The binder covers a patch of a putative PIN-family toxin from Candidatus Nealsonbacteria, where helices and strands present hydrophobic side chains alongside acidic and basic ones.

Target sequence: MRVVLDTNVIVSGLFWSKIPGKVLGKCQKEYTLCFTKETFLELRKTLSYPKFTPYIQKLTFTLEEFLVRLVEKALVISKPSQRISVVKEHPSDNKFLACAITGQASFIISGDKHLLKLKEFQGIPIVSPREFLKIIGK

Starting binder: SFKKRLRKIYEKAKKNPRALALYEERMKKAEEYAKSDSPEDRKKAYNEKVDLLIDVIFLIPEN

Computed backbone of the complex, before any changes:
């Protein structure tokens, strides 16, 4: 099963063990994450923000180990098949839709209101981390 | 380790002229930054190596 996680789900899952940590751990262990270069670079940029330095220093692995492990086991997409402009209020969210379509993902997992209000995109359900855990029975 | 991952990526990159050129260019940039004692330049060296891994993986993905 292939899934797309928005940036904040991954970041929260890396640092927080509750719902986001369960989703990230489950996806890394049992599913295939999809990334485009654009979505992966956003993740890396976000994790470079100084406010995350104290959390990164507490990890038992390096940030580079985490990032490389994500992409080594992922479905990586060099160029999305479609340019998507559906989310107008927050255009940066369209990259996750493009990633999901090109990767033929089964789910988009996001806490973002603009993505969640779509409910689905071209047959791909868009769900919160909590909703996703309910769907997979955990 | 990170160094072992770079070596593994180099072995893949050798098989593709575009990937090899990219690897060597970014590694050269990373080594230039690493000569400095500046924390900013050491971070740039780290970032160039991470970019290198990402770019090669996206250029020659494992199917």
């Amino acid at each position: 099963m292939r899934v797309v996680l928005d940036t904040n789900v991954i970041v929260s899952g890396l640092f927080w063990s509750k719902i986001p940590g369960k989703v990230l751990g489950k996806c890394q262990k049992e599913y295939t994450l999809c990334f485009t270069k654009e979505t992966f670079l956003e993740l890396r940029k976000t994790l470079s923000y100084p406010k995350f330095t104290p959390y990164i220093q507490k990890l038992t692995f390096t940030l580079e180990e985490f990032l490389v492990r994500l992409v080594e086991k992922a479905l990586v997409i060099s160029k999305p098949s479609q340019r998507i402009s559906v989310v107008k209020e927050h255009p940066s969210d369209n990259k996750f839709l493009a990633c999901a379509i090109t990767g033929q993902a089964s789910f988009i997992i996001s806490g973002d209101k603009h993505l969640l209000k779509l409910k689905e995109f071209q047959g791909i359900p868009i769900v919160s981390p909590r909703e996703f855990l309910k769907i997979i029975g955990k | 380790s990170f160094k072992k991952r770079l070596r593994k990526i180099y072995e893949k990159a050798k098989k593709n002229p575009r990937a090899l050129a990219l690897y060597e260019e970014r590694m050269k940039k990373a080594e230039e930054y690493a000569k400095s004692d500046s924390p900013e330049d050491r971070k740039k060296a780290y970032n160039e190596k991470v970019d290198l891994l990402i770019d090669v993986i996206f250029l020659i993905p494992e199917n």

The binder meets this patch with its first and third helices. All structures and binding effects here are computed estimates, which only experiments could confirm. Every mutation is in the binder, and each step is compared with the working design, the best so far.

## Step 1

Problem: On the binder's third helix, Asn47 grazes target Arg44, and Val50 rests against Arg44 and Glu64. What does N47Q+V50A do?

Solution: It is expected to help greatly, and becomes the working design. Gln47 hydrogen-bonds to target Glu64, while Ala50 touches Glu64 alone. Longer reach at 47 or less bulk at 50 may be responsible.

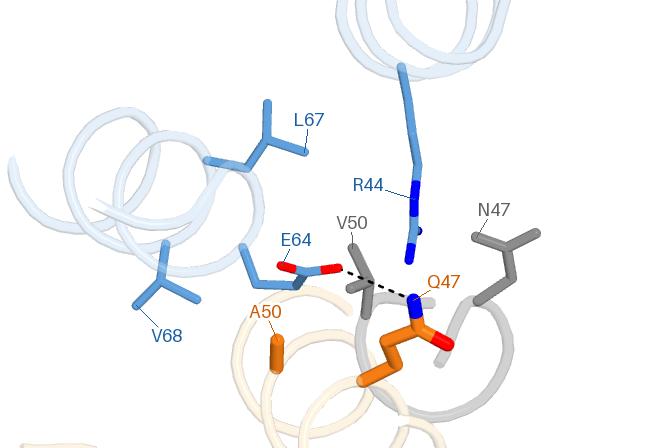
N47Q+V50A beside target Arg44, Glu64, Leu67 and Val68, with old side chains gray, new ones orange and target residues blue. Each close-up shows one of several predicted models, with close polar atoms joined by dashes; only those that persist from model to model count as bonds in the text.

## Step 2

Problem: Binder Arg5 pairs with target Glu72 but lies near the like-charged Arg69. Leu53 touches target Val68, Phe58 lies among Thr36, Lys37, Phe40, Val71 and Val76, and Pro61 skims Val76 and Ser78. How does R5H+L53T+F58W+P61A fare?

Solution: The set is expected to help and is carried forward. His5 hydrogen-bonds to target Glu72, Thr53 stays against Val68, and Trp58 extends to Phe35 and Ile77. A broader ring, less repulsion and a helix freed of proline could each contribute.

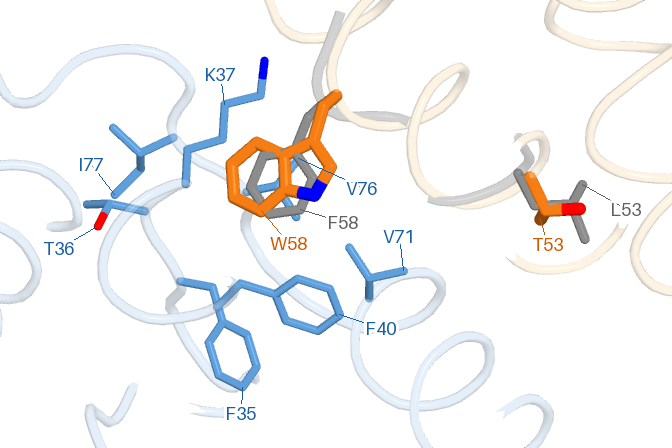
F58W and L53T with target Phe35, Thr36, Lys37, Phe40, Val71, Val76 and Ile77.

## Step 3

Problem: Phe2, on the binder's first helix, leans on target Val68. What follows from F2M?

Solution: This mutation is expected to help, and joins the working design. Met2 only brushes target Glu64, but binder His5 moves from Glu72 toward Glu64 and Glu65, and Lys8 gains a salt bridge to Glu72. Losing the ring may let the helix settle differently.

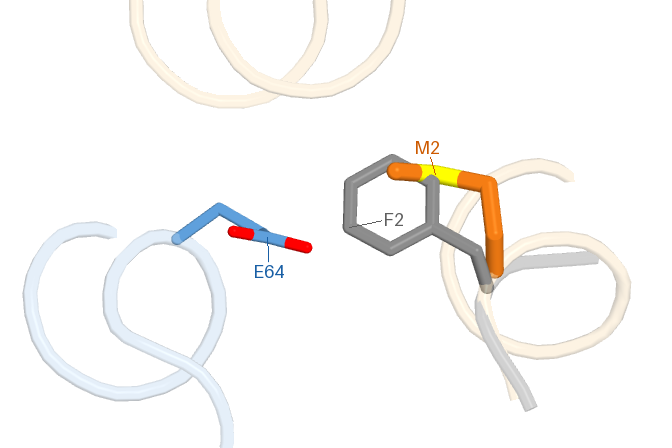
F2M near target Glu64, with the old binder overlaid on the new pose.

## Step 4

Problem: Binder Ala50 touches target Glu64, and Ala61 touches Val76. Does A50T+A61Q improve on them?

Solution: No, it is expected to hurt badly and is dropped. Both new side chains keep those partners, but binder Lys12 loses its salt bridge to target Glu72. Extra bulk at either site may nudge the binder out of place.

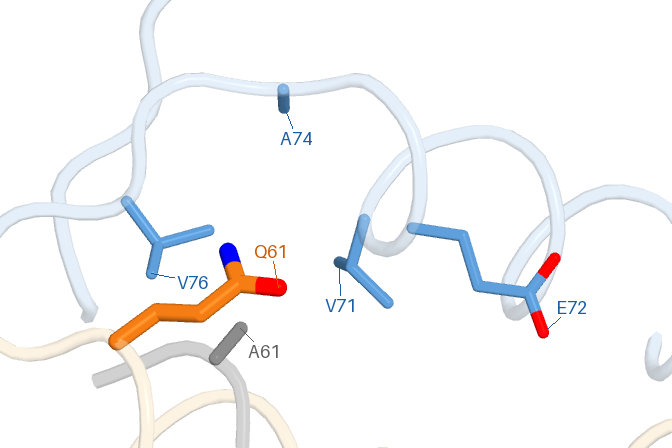
A61Q beside target Val71, Glu72, Ala74 and Val76.

## Step 5

Problem: Binder Lys8 pairs with target Glu72, and Trp58 spreads over the patch around Phe40 and Val76. What about K8A+W58S?

Solution: The pair is expected to hurt severely. The binder shifts, Ala8 touches target Glu72 without a charge to offer, and Ser58 hardly reaches the patch. Both the lost salt bridge and the lost ring are plausible causes.

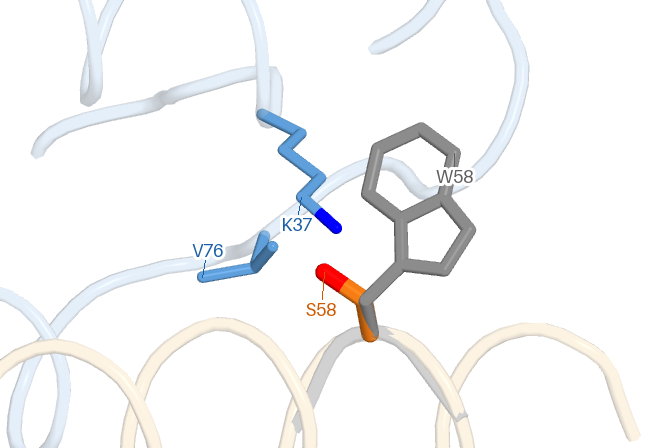
W58S with target Lys37 and Val76, the old binder superimposed on the new pose.

## Step 6

Problem: Binder Lys8 bridges to target Glu72, while Ile57 lies against Val68 and Val71. How does K8R+I57L compare?

Solution: Though conservative, it is expected to hurt. Arg8 keeps the bridge, but Leu57 trades target Val68 for Glu72, and binder Lys12 loses its own bridge. Side-chain shape may matter here as well as chemical class.

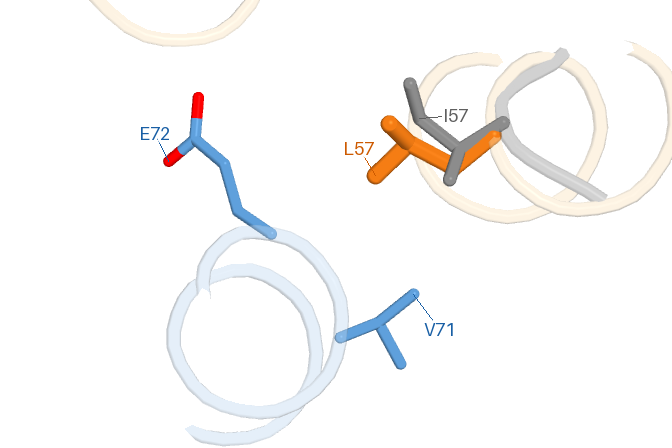
I57L by target Val71 and Glu72, with the old binder overlaid on the new pose.

## Step 7

Problem: Binder Lys8 meets target Glu72, Ile9 meets Val68, Ala50 meets Glu64, and Ile54 nestles among Phe40, Arg44, Glu64 and Leu67. What does K8E+I9V+A50E+I54V bring?

Solution: These mutations are expected to hurt a great deal. Val54 keeps its neighbors, but Glu8 and Val9 lose steady contact, and binder Tyr46 lets go of target Glu64. Placing acids near target glutamates probably contributes.

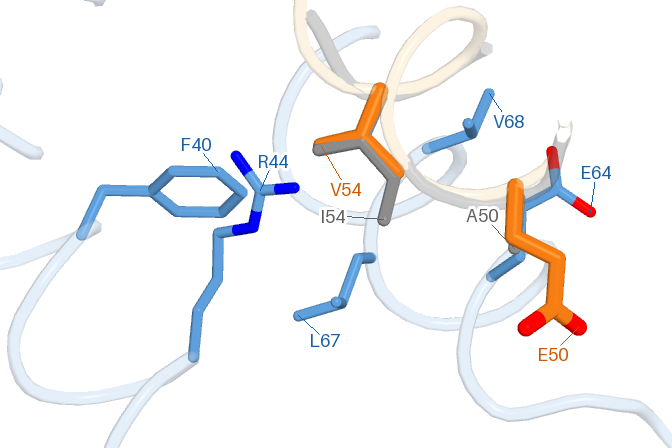
I54V and A50E among target Phe40, Arg44, Glu64, Leu67 and Val68.

## Step 8

Problem: Binder Lys8 and Ala50 contact target Glu72 and Glu64 respectively, while Ile57 and Trp58 cover the hydrophobic surface around Val71. What is the effect of K8N+A50H+I57L+W58V?

Solution: The combination is expected to hurt heavily. No reliable arrangement of the complex emerges, so contacts cannot explain the result, although losing the large ring is one suspect.

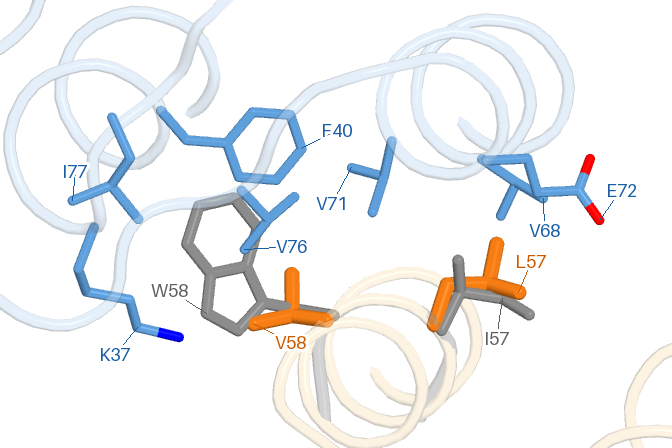
W58V and I57L placed on the earlier pose, near target Phe40, Val68, Val71 and Val76.

## Step 9

Problem: Binder Ala50 sits against target Glu64, and Glu62 hydrogen-bonds to Ser78. Where does A50R+E62D lead?

Solution: It is expected to hurt sharply, and the binder's placement becomes uncertain. Arginine could in principle pair with target Glu64, but may not fit, and the shorter Asp62 may fall short of Ser78.

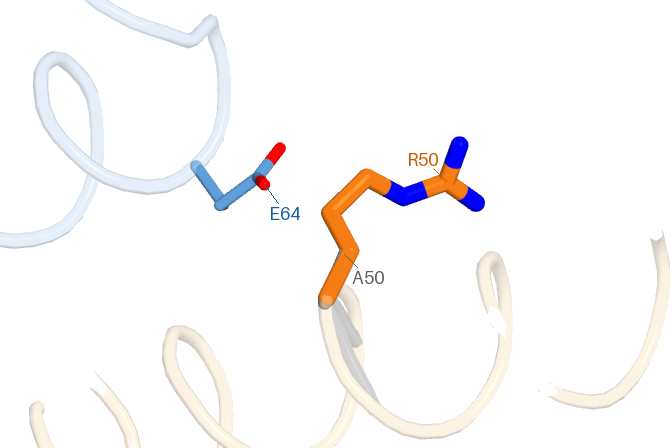
A50R beside target Glu64, with the variant placed on the earlier pose.

## Step 10

Problem: Binder Asp51 and Asp55 form salt bridges with target Arg44, Ile54 lies by Phe40 and Leu67, and Ala61 meets Val76. What happens with D51W+I54Y+D55W+A61M?

Solution: This set is expected to hurt greatly, leaving no trustworthy model of the complex. It removes both acidic partners of target Arg44 and adds considerable bulk, either of which could be the trouble.

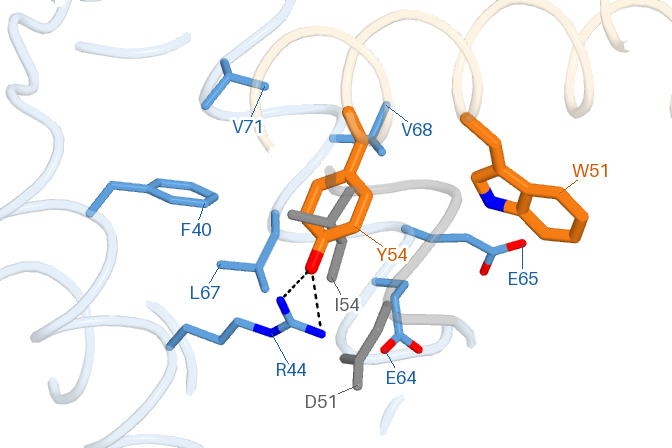
I54Y and D51W with target Phe40, Arg44, Glu64, Leu67 and Val68.

## Step 11

Problem: Binder His5 rests on target Glu64, Glu65 and Val68. Lys8 pairs with target Glu72, Asp55 with Arg44, and Ala61 touches Val76. How does H5F+K8E+D55E+A61L do?

Solution: It is expected to hurt substantially. Phe5, Glu55 and Leu61 retain the old partners, while Glu8 finds target Arg69 but sits close to Glu72. That repulsion may contribute, as may binder Ile57 slipping off target Val71.

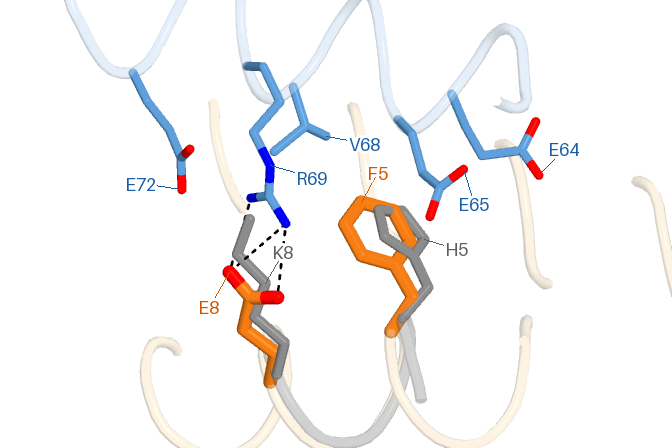
H5F and K8E facing target Glu64, Glu65, Val68, Arg69 and Glu72.

## Step 12

Problem: Binder Ala61 lies against target Val76. What does A61N do alone?

Solution: The mutation is expected to hurt. Asn61 makes only glancing contact with that valine. A polar amide probably suits this nonpolar spot less well than a methyl group, and asparagine is also less favorable in a helix.

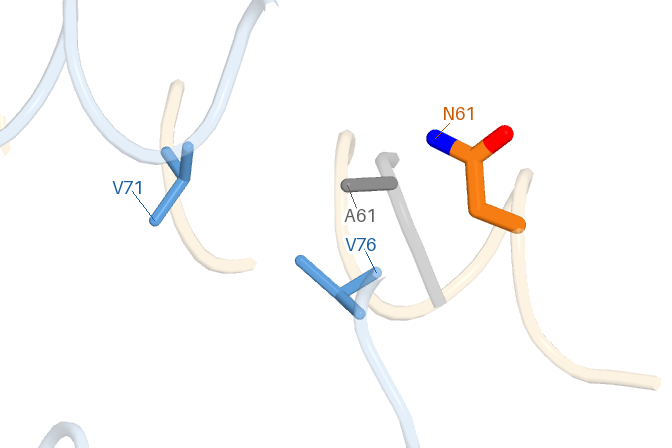
A61N next to target Val71 and Val76.

## Step 13

Problem: Binder Ser36 and Arg42 have no lasting target contact, Trp58 covers the patch around target Phe40, and Ala61 meets Val76. What comes of S36D+R42L+W58F+A61N?

Solution: Together they are expected to hurt. Asp36 and Leu42 stay clear of the target, while Phe58 covers much of the same patch and makes a backbone hydrogen bond to Ser78. A61N, unfavorable alone, may account for the decline.

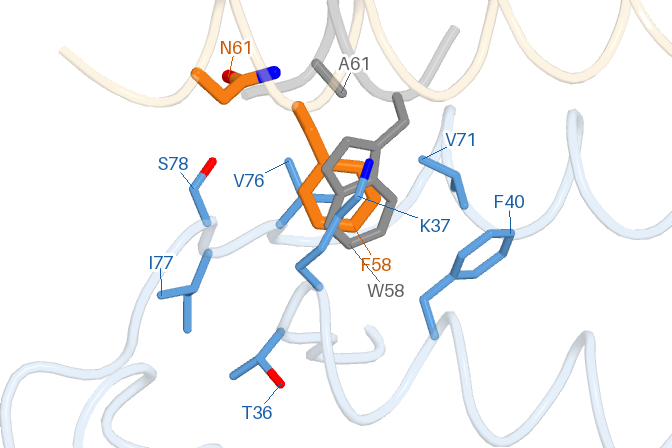
W58F and A61N with target Thr36, Lys37, Phe40, Val71, Val76, Ile77 and Ser78.

## Step 14

Problem: Binder Lys12 forms a salt bridge with target Glu72, and Asp55 forms one with Arg44. How does K12N+D55Y turn out?

Solution: The exchange is expected to hurt. Asn12 loses steady contact, Tyr55 merely skims target Arg44, and binder Lys8 also parts from Glu72. Weaker charge pairing is the likely reason.

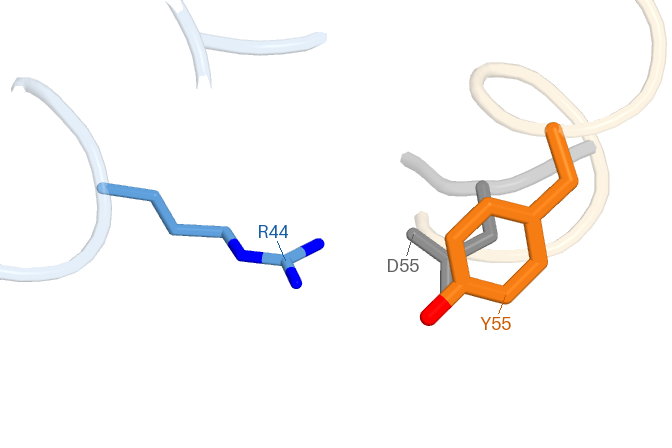
D55Y beside target Arg44.

## Step 15

Problem: Binder His5 and Ala50 both touch target Glu64, Lys8 pairs with Glu72, and Ile54 sits among Phe40, Arg44, Glu64 and Leu67. What does H5W+K8Y+A50T+I54L change?

Solution: It is expected to hurt badly. Tyr8 offers target Glu72 a hydrogen bond instead of a salt bridge, Leu54 loses Phe40 and Glu64, and Trp5 also leaves Glu64. Thr50 stays, but the fit around it seems poorer.

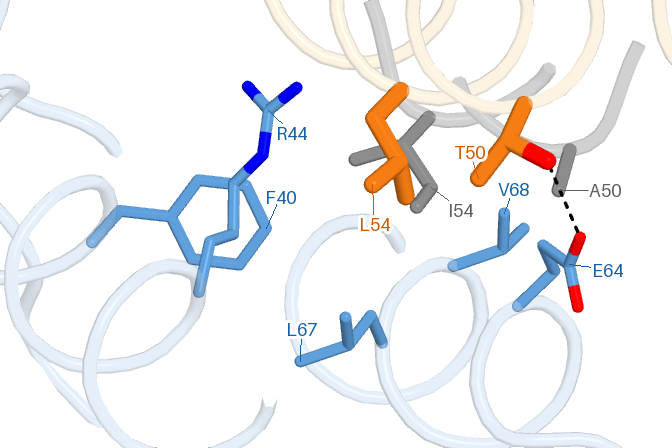
I54L and A50T among target Phe40, Arg44, Glu64, Leu67 and Val68.

## Step 16

Problem: Binder Lys8 engages target Glu72, Trp58 and Ala61 both touch Val76, and Glu62 bonds to Ser78. What results from K8A+W58D+A61V+E62D?

Solution: The group is expected to hurt severely, and no dependable binding position is found. A charged aspartate on a largely hydrophobic patch could be costly, though the other mutations may share the blame.

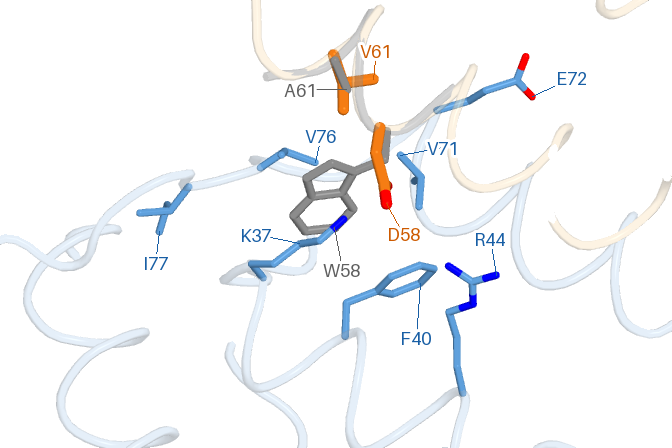
W58D and A61V placed on the earlier pose, near target Lys37, Phe40, Val71 and Val76.

## Step 17

Problem: Binder Trp58 contacts target Phe35, Thr36, Lys37, Phe40, Val71 and Val76. What does W58Q do by itself?

Solution: This single mutation is expected to hurt greatly. Gln58 retains only target Lys37, the binder shifts, and His5 loses its partners. The aromatic ring appears to anchor the whole arrangement.

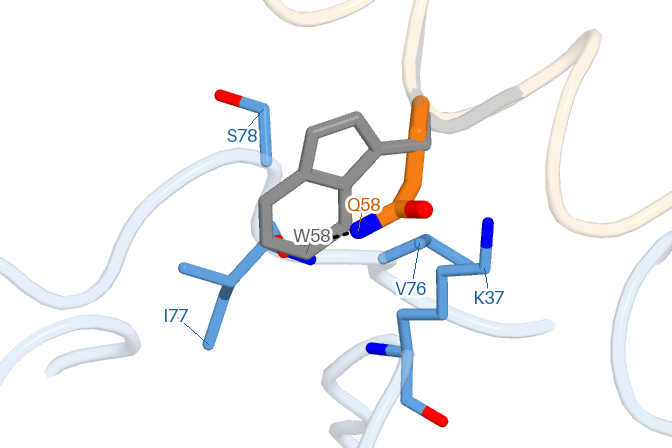
W58Q with target Lys37, Val76, Ile77 and Ser78, the old binder overlaid on the new pose.

## Step 18

Problem: On the binder's first helix, Lys8 pairs with target Glu72 and Ile9 touches Val68. How does K8H+I9L fare?

Solution: The pair is expected to hurt considerably. Neither new residue holds a steady contact, and binder His5 comes away too. Histidine's shorter, mostly neutral side chain or leucine's different branching may loosen this helix from the target.

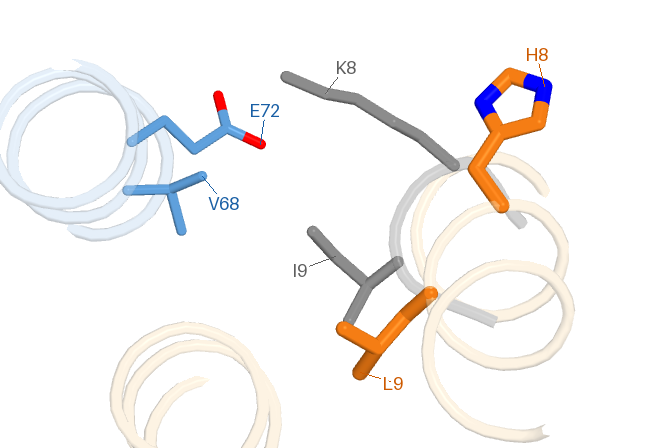
K8H and I9L near target Val68 and Glu72.

## Step 19

Problem: Binder Ala34 and Ala45 make no consistent target contact, Thr53 grazes target Glu64 and Val68, and Trp58 covers the Phe40 patch. What about A34G+A45S+T53I+W58F?

Solution: It is expected to make little difference, so the working design stands. Ile53 settles against target Val68, and Phe58 keeps the tryptophan's partners except Phe35. Phenylalanine seems a workable substitute, though gains and losses could be cancelling.

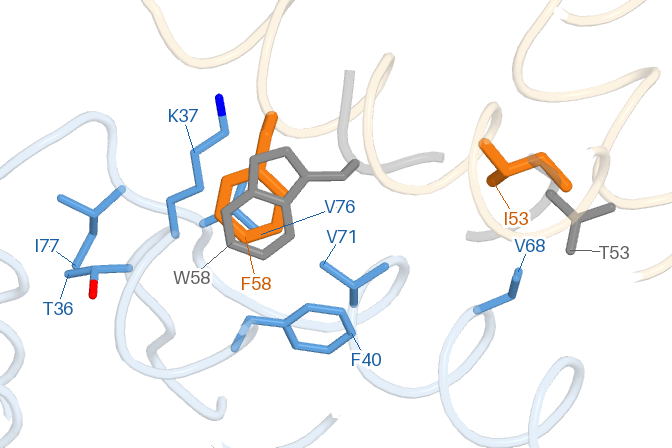
W58F and T53I with target Thr36, Lys37, Phe40, Val68, Val71, Val76 and Ile77.

## What the target wants

The best design comes from step 3 and carries F2M+R5H+N47Q+V50A+L53T+F58W+P61A. It is predicted to bind far better than the start, with a confidently modelled interface.

Final binder: SMKKHLRKIYEKAKKNPRALALYEERMKKAEEYAKSDSPEDRKKAYQEKADLTIDVIWLIAEN

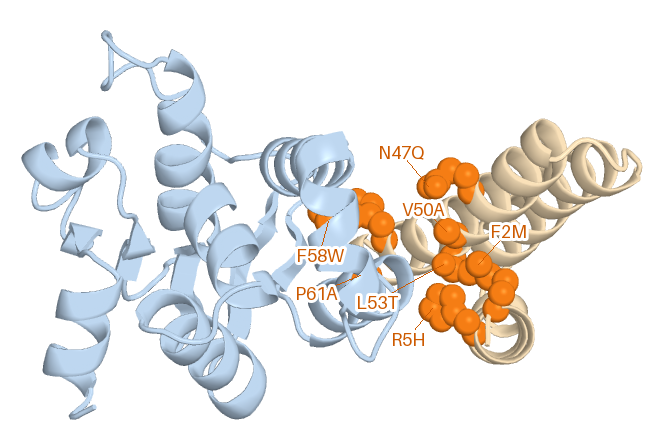
The final complex, with the target pale blue, the binder pale orange and side chains that differ from the start as orange spheres.

The predictions favor an aromatic anchor at binder position 58, tryptophan or perhaps phenylalanine, on the patch around target Phe40, Val71 and Val76. Isoleucines at binder positions 9, 54 and 57 extend the hydrophobic contact over target Phe40, Leu67, Val68 and Val71. Around these, the models favor complementary charges: binder Lys8 and Lys12 toward target Glu72, and Asp51 and Asp55 toward Arg44. Binder Tyr46 and Glu62 add hydrogen bonds to target Glu64 and Ser78, and His5 rests by Val68.

On the binder, they also favor methionine over phenylalanine at 2, and alanine at 50 and 61. The clearest things to avoid are a polar replacement for the ring at 58 and asparagine at 61. Bulk at 50, reshaped isoleucines and lost or reversed charges also look unfavorable, although that evidence comes only from combined mutations.